# Shaping a nanobody against a DUF3848 domain-containing protein

The nanobody covers a mixed surface on a DUF3848 domain-containing protein from Bacillota: an exposed strand edge, a hydrophobic helical face beside it, and a polar, largely acidic flank. In the starting design, CDR3 pairs with the strand, while CDR1 reaches both the helical face and the flank. All structures and outcomes here are computed, and none has been tested by experiment.

Target sequence: MDKVSEFQKQQIMDIYEALKKYVSEMDIENEDAYYRIRAVIERKKLVLPETIFNAILQFMDNVVEEYVFEAEYPAFTEEEAEYENGVMNIKTDAAFNKLMSQFLERLQELDEKIDHFAVNELKAYLLG

Starting nanobody: EVQLQASGGGFVQPGGSLRLSCAASGYTDSFRYMGWFRQAPGKEREFVSAIGTRGGGSTYYADSVKGRFTISRDNSKNTVYLQMNSLRAEDTATYYCAPLLIIRGIPIVVDDGYWGQGTQVTVSS

Predicted complex (target, then binder):
Amino acid sequence: MDKVSEFQKQQIMDIYEALKKYVSEMDIENEDAYYRIRAVIERKKLVLPETIFNAILQFMDNVVEEYVFEAEYPAFTEEEAEYENGVMNIKTDAAFNKLMSQFLERLQELDEKIDHFAVNELKAYLLG
Amino acid sequence: EVQLQASGGGFVQPGGSLRLSCAASGYTDSFRYMGWFRQAPGKEREFVSAIGTRGGGSTYYADSVKGRFTISRDNSKNTVYLQMNSLRAEDTATYYCAPLLIIRGIPIVVDDGYWGQGTQVTVSS
């Protein structure tokens, strides 16, 4: 016996696809993008079973928020970067590569965590 | 090679409007935003506004221009615009466009290579 309807399966898949889109657009450290996807999820409260809705919100609270609000810049020397008048100015190619390498690693980590969450928490509802 | 050129500046009286354009070529995927900076003589360059080049096109504004300036993009022309309304004398500056990242609300630029000649905006009665 299916625990969720076909409509509910599509809502769950829409959330998964929205999370994957968020990562693919390199927006994980953008607070506005985070709040937009959270609002999409929260609007589904009345159409999803409470158990799966709460699991998705806990994933947002316990995992995704870390990547949005707890991100740190690489440590830079004064020769590598300077912060002036509210702007960080990257002075060398090496410093830029260090920043981008850390950023891309964090994107990959979140992407893997989204898929792990989907396999462990969502797949049973989607298949079954 | 990324090439950015700002245009559309001019002389205007206080309260007036101008629309700046920034056309890009050779753009790289490493920068998620295109933005405007300005520099008045004797002052440090300051951030004005930015718009995301992907997704929903999130926008950012310096507090001094919020409500008066609007940034937008034309996806078909790879061009970013800055609509400047209710201009004030303190908006007088050379305006530059540049690609940037924004991480936790902080604009991040690369020190050279993208800053063209800029376009002069002069607001005076």
């Amino acid at each position: 016996m299916d625990k969720v309807s076909e409509f509910q399966k599509q809502q769950i898949m829409d959330i998964y696809e929205a999370l994957k889109k968020y990562v693919s657009e390199m927006d994980i450290e953008n607070e506005d993008a985070y709040y937009r996807i959270r609002a999409v999820i929260e609007r589904k409260k009345l159409v999803l079973p409470e158990t799966i809705f709460n699991a998705i919100l806990q994933f947002m609270d316990n995992v995704v928020e870390e990547y949005v609000f707890e991100a740190e810049y690489p440590a830079f020397t004064e020769e590598e970067a300077e912060y002036e008048n509210g702007v960080m100015n990257i002075k060398t190619d090496a410093a830029f590569n260090k920043l981008m390498s850390q950023f891309l690693e964090r994107l990959q980590e979140l992407d893997e965590k989204i898929d792990h969450f989907a396999v462990n928490e969502l797949k049973a509802y989607l298949l079954g | 090679e990324v090439q950015l050129q700002a245009s559309g500046g001019g002389f205007v009286q206080p309260g007036g409007s101008l629309r700046l354009s920034c056309a890009a070529s050779g753009y790289t995927d490493s920068f998620r935003y295109m933005g405007w900076f300005r520099q008045a003589p004797g002052k440090e360059r300051e951030f004005v506004s930015a718009i995301g080049t992907r997704g929903g096109g999130s926008t950012y504004y310096a507090d001094s221009v919020k409500g008066r300036f609007t940034i937008s993009r034309d996806n078909s022309k790879n061009t970013v615009y800055l609509q400047m309304n209710s201009l004030r004398a303190e908006d007088t500056a050379t305006y530059y466009c540049a690609p940037l990242l924004i991480i936790r609300g902080i604009p991040i630029v690369v020190d050279d290579g993208y800053w063209g000649q800029g376009t002069q905006v002069t607001v005076s009665s």

Numbering runs sequentially along each chain and follows no antibody scheme. Every mutation is in the binder, and each trial is compared with the baseline, the best design up to that point.

## 1. R32N

In CDR1, R32 rests against target M26 and forms a salt bridge with target D27. With asparagine there, the design is predicted to bind better and becomes the baseline. N32 hydrogen-bonds to the backbone of target M26, and binder R54 now touches that methionine. A short polar side chain may fit here well enough to outweigh the lost charge pair.

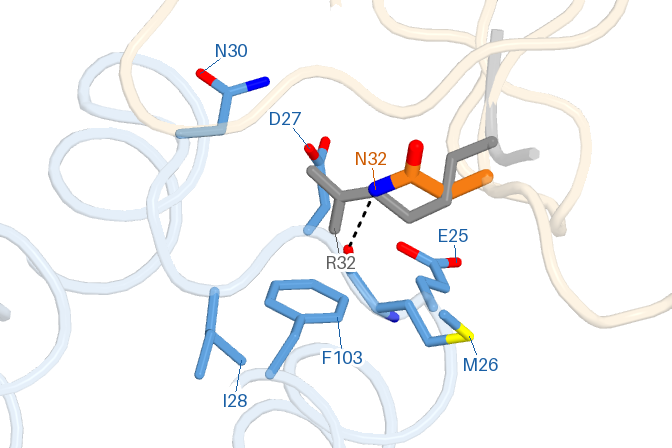
R32N, with the old side chain in gray, the new in orange, and target residues including M26 and D27 in blue. The close-ups each come from a single predicted structure, whose polar contacts are dashed; the text goes by what most predictions agree on, which may be fewer bonds.

## 2. S30M, R104G and G113K

S30 touches target F96, R104 contacts target E29, V68, F69 and A71, and G113 has no steady partner. The mutant is predicted to bind better, so all three mutations are kept. M30 stays on target F96, the G104 backbone bonds to target E29, and K113 forms a salt bridge with target D93. Better hydrophobic cover, a more pliable loop or the charge pair could each contribute.

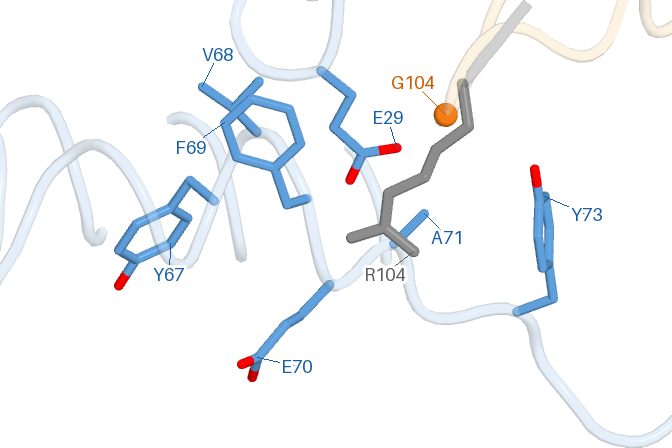
R104G near target E29, F69 and A71.

## 3. R54K, S58D, I103Y and K113L

R54 lies against target E25 and M26, and S58 hydrogen-bonds to target D27, N30 and R36. I103 contacts target E29, Y73, L99 and F103, while K113 pairs with target D93. This combination is predicted to bind worse and is dropped. Although Y103 reaches more surface, L113 loses the salt bridge, and D58 pairs with target R36 while approaching the like-charged D27. The cost may be electrostatic.

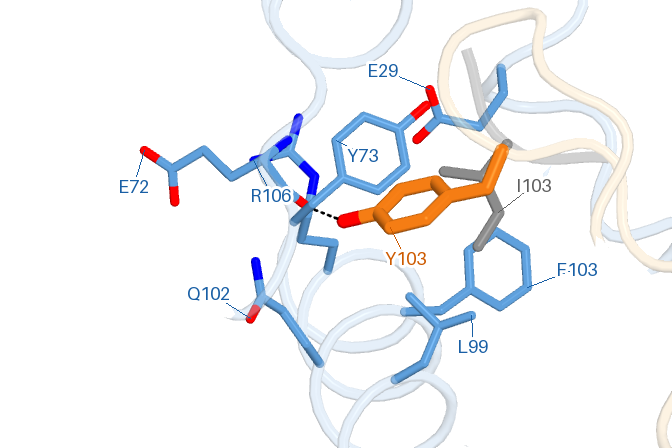
I103Y among target E72, Y73, F103 and R106.

## 4. G55E, S58W, I106N and V109G

G55 grazes target E25, S58 bonds to the polar flank, and I106 touches target Y83. V109 lies over target V87 and N89, pairing its backbone with target M88 and I90. Predicted binding is worse, and the baseline stands. The nanobody adopts another pose, with W58 on the hydrophobic face and E55, N106 and G109 without steady contacts. Glycine, a poor strand former, may loosen the pairing.

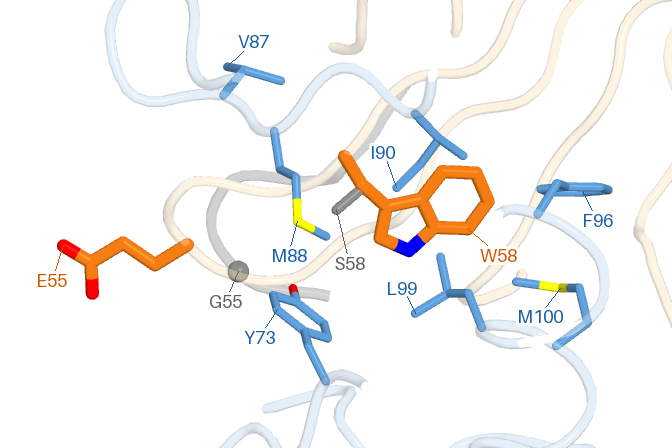
S58W and G55E, with the old binder laid onto the new pose and target Y73, M88 and F96 drawn.

## 5. F31I, I103L and V109R

F31 rests on target F96, I103 sits by target Y73 and L99, and V109 follows the target strand. The mutant is predicted to bind far worse and is discarded. No reliable pose emerges, so contacts cannot explain the loss.

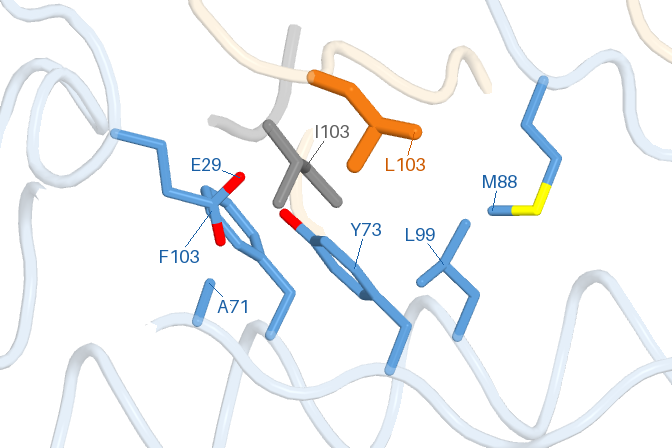
I103L with target E29, Y73, L99 and F103.

## 6. S58N, L101D and D111N

S58 bonds to target D27, N30 and R36, L101 touches target M100, and D111 pairs with the backbone of target I90. Again the design is predicted to bind worse, leaving the baseline unchanged. N58 retains only target D27, and CDR1 loses hydrogen bonds to the flank, though N111 keeps its pairing. D101 presses a charge against target M100, which is probably unfavorable.

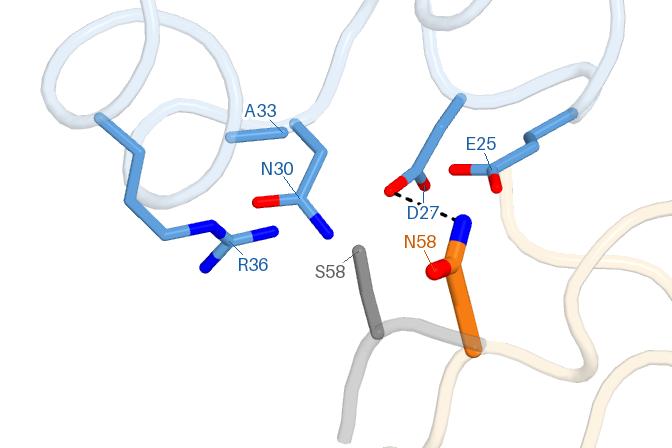
S58N beside target D27, N30 and R36.

## 7. R54K, S58Q, P107Y and I108F

R54 and S58 face the polar flank. P107 touches target V87 and pairs with M88, while I108 nestles among target Y73, M88, I90 and L99. The resulting design is predicted to bind better and becomes the baseline. Y107 adds a backbone hydrogen bond to target G86, plausibly through the amide hydrogen that proline lacks. Q58 leans on target R36, and K54 and F108 keep their predecessors' partners.

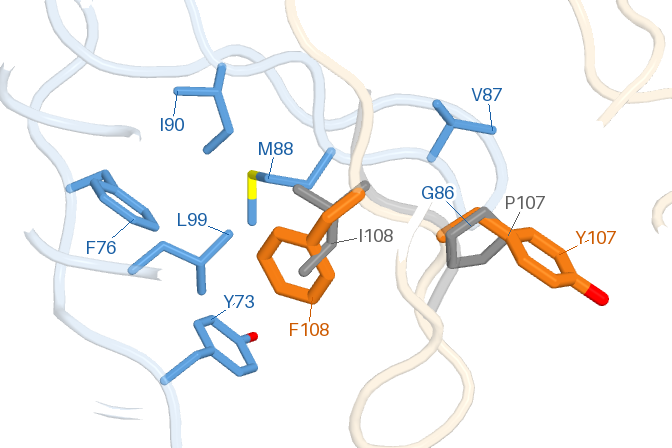
I108F and P107Y with target G86, M88, I90 and L99.

## 8. F31L, G55D and Y107W

F31 contacts target F96, G55 grazes target E25, and Y107 pairs with the strand while touching target V87. Binding is predicted to worsen, and none of the mutations is kept. L31 reaches target F96 and M100, and W107 keeps the backbone bonds but leaves target V87. That loss, or placing acidic D55 near target E25, may be responsible.

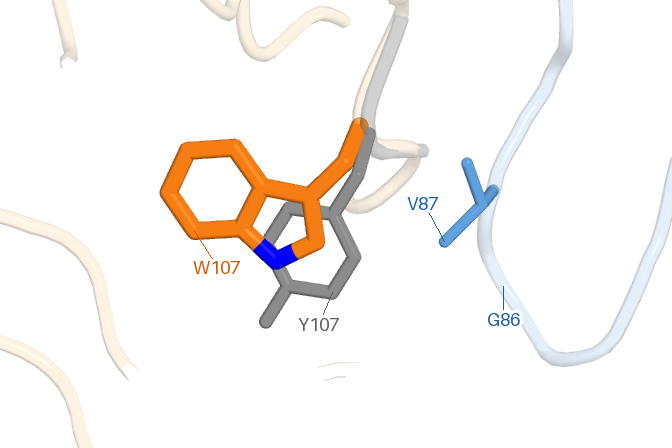
Y107W beside target G86 and V87.

## 9. K54R, Q58S and F108I

K54 touches target E25 and M26, Q58 meets target R36, and F108 contacts target Y73, M88, I90 and L99. Reverting all three gives a design predicted to bind worse, so the baseline holds. S58 hydrogen-bonds to target R36, but I108 loses target Y73 and M88, and N32 its bond to target D27. P107Y alone thus seems insufficient to explain trial 7.

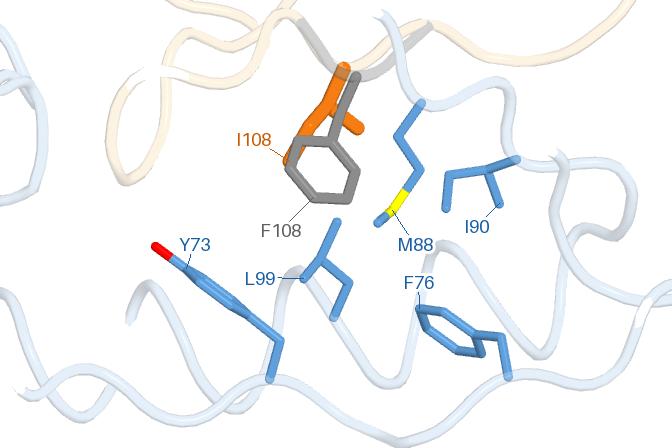
F108I among target Y73, M88, I90 and L99.

## 10. I103M, I106Y and F108I

I103 touches target E29 and F103, I106 touches target Y73 and Y83, and F108 occupies the hydrophobic face. This mutant is predicted to bind better, and its mutations are carried forward. M103 extends to target Y73, Y106 covers target Y83, G86 and M88, and I108 contacts target M88, I90 and L99. Since F108I also appears in trial 9, its new neighbors may compensate for the smaller side chain.

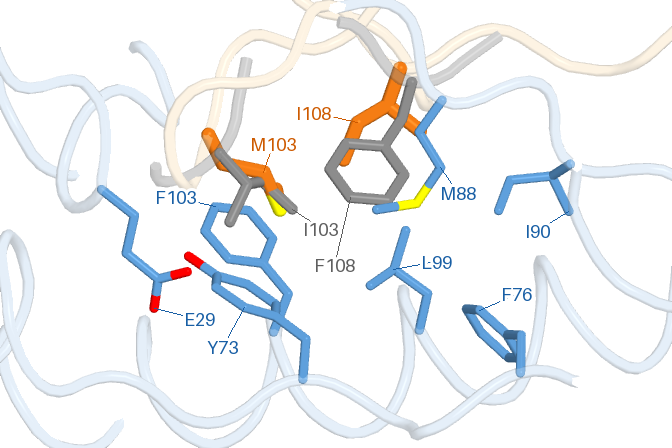
I103M and F108I with target Y73, M88, L99 and F103.

## 11. F31W, V110A and K113R

F31 and V110 both press on target F96, and K113 pairs with target D93. The design is predicted to bind far worse and is set aside. W31 and R113 preserve their contacts, but A110 scarcely reaches the target, and binder L101 also leaves target F96. Poorer enclosure of that ring is a likely cause.

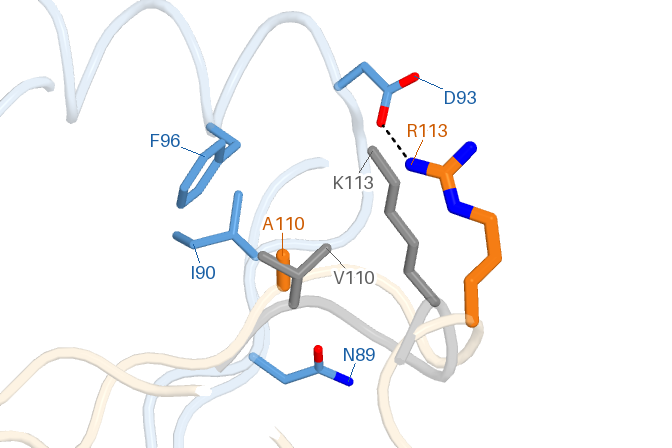
V110A and K113R near target D93 and F96.

## 12. F31R, I102Y, G104N and I108V

F31 meets target F96, I102 touches target N30, the G104 backbone bonds to target E29 and Y73, and I108 lies on the hydrophobic face. Predicted binding is much worse, so the baseline stays. Y102 and V108 remain in contact, but N104 loses the bond to target Y73. R31 sits on target F96 while binder M30 and L101 withdraw, again suggesting that this ring needs nonpolar cover.

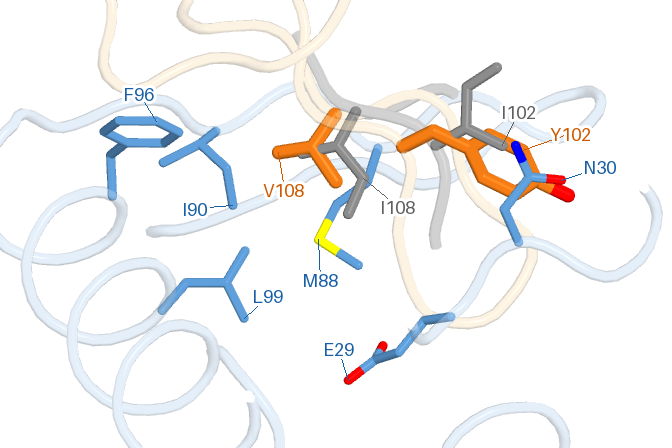
I108V and I102Y with target E29, N30, I90 and F96.

## 13. M103Y, Y106M and D111S

M103 contacts target E29, Y73 and F103, Y106 covers target Y83, G86 and M88, and D111 engages target N89, I90 and K91. Predicted to bind far worse, this variant is dropped. Y103 and M106 still make broad contact, but S111 keeps only the backbone pairing with target I90. Lost bonds to target N89 may matter, as may tyrosine's bulk at binder position 103, shared with trial 3.

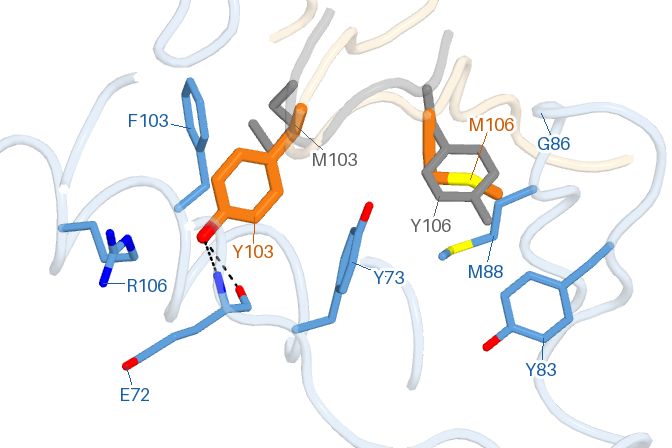
M103Y and Y106M with target Y73, Y83, M88 and F103.

## 14. Y33S, Y107W and I108L

Y33 hydrogen-bonds to target D27 and N30, Y107 pairs with target G86 and M88, and I108 touches target M88, I90 and L99. The mutant is predicted to bind far worse and is not retained. Without a dependable pose, the loss cannot be traced to any contact.

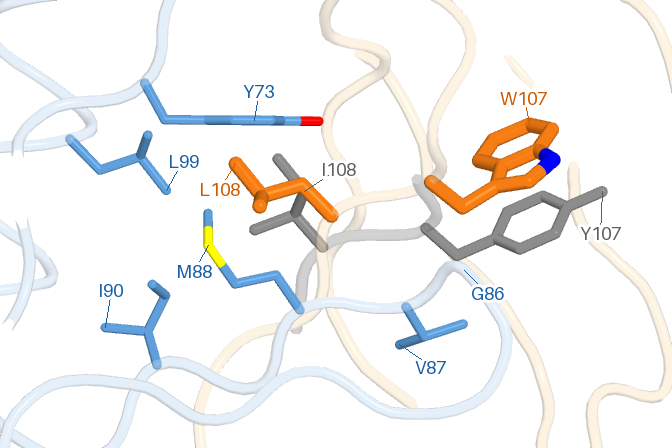
I108L and Y107W with target G86, M88, I90 and L99.

## 15. G56E, Y106L and V109R

G56 skims target K21 and E25, Y106 covers target Y83, G86 and M88, and V109 pairs with the strand beside target N89. Binding is predicted to be far worse, and the baseline remains. E56 and R109 form salt bridges with target K21 and E84 respectively, but L106 almost loses contact and binder L101 leaves target F96. The charge pairs apparently cannot repay the lost packing.

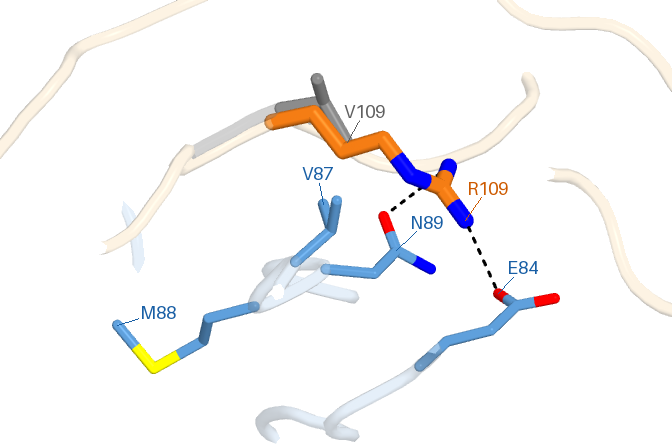
V109R beside target E84, V87 and N89.

## What the target wants from a binder

The best design comes from trial 10 and carries S30M, R32N, R54K, S58Q, I103M, R104G, I106Y, P107Y and G113K. Its interface is confidently modelled, and it is predicted to bind far better than the starting nanobody.

Final nanobody: EVQLQASGGGFVQPGGSLRLSCAASGYTDMFNYMGWFRQAPGKEREFVSAIGTKGGGQTYYADSVKGRFTISRDNSKNTVYLQMNSLRAEDTATYYCAPLLIMGGYYIVVDDKYWGQGTQVTVSS

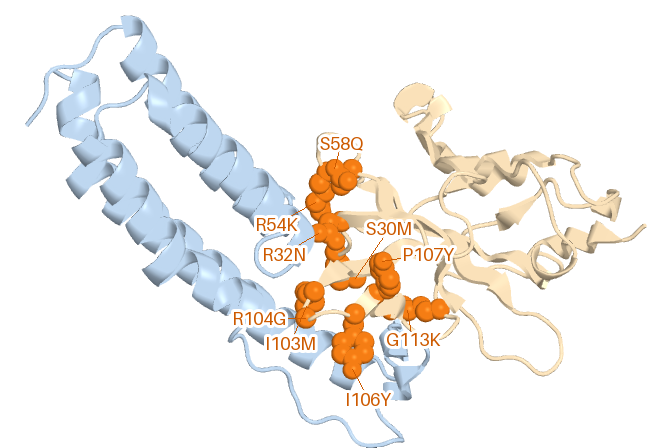
The final complex, with the target pale blue, the binder pale orange, and side chains that differ from the start as orange spheres.

The predictions favor a CDR3 that extends the target's sheet, with binder Y107, V109 and D111 pairing with the backbone of target G86, M88 and I90. Hydrophobic side chains surround this pairing: binder M30, F31, L101 and V110 enclose target F96, while flexible M103, aromatic Y106 and branched I108 cover the adjoining surface. At the edges, the predictions favor neutral hydrogen-bonding residues at binder positions 32, 33 and 58, glycine at 104, and lysine at 113 opposite target D93.

Designs fare worse in prediction when they shrink binder positions 106 or 110, replace F31 or V109, put tryptophan at 107, or add acidic residues to CDR2 or position 101. These preferences are inferred from combinations, since only R32N is tested alone.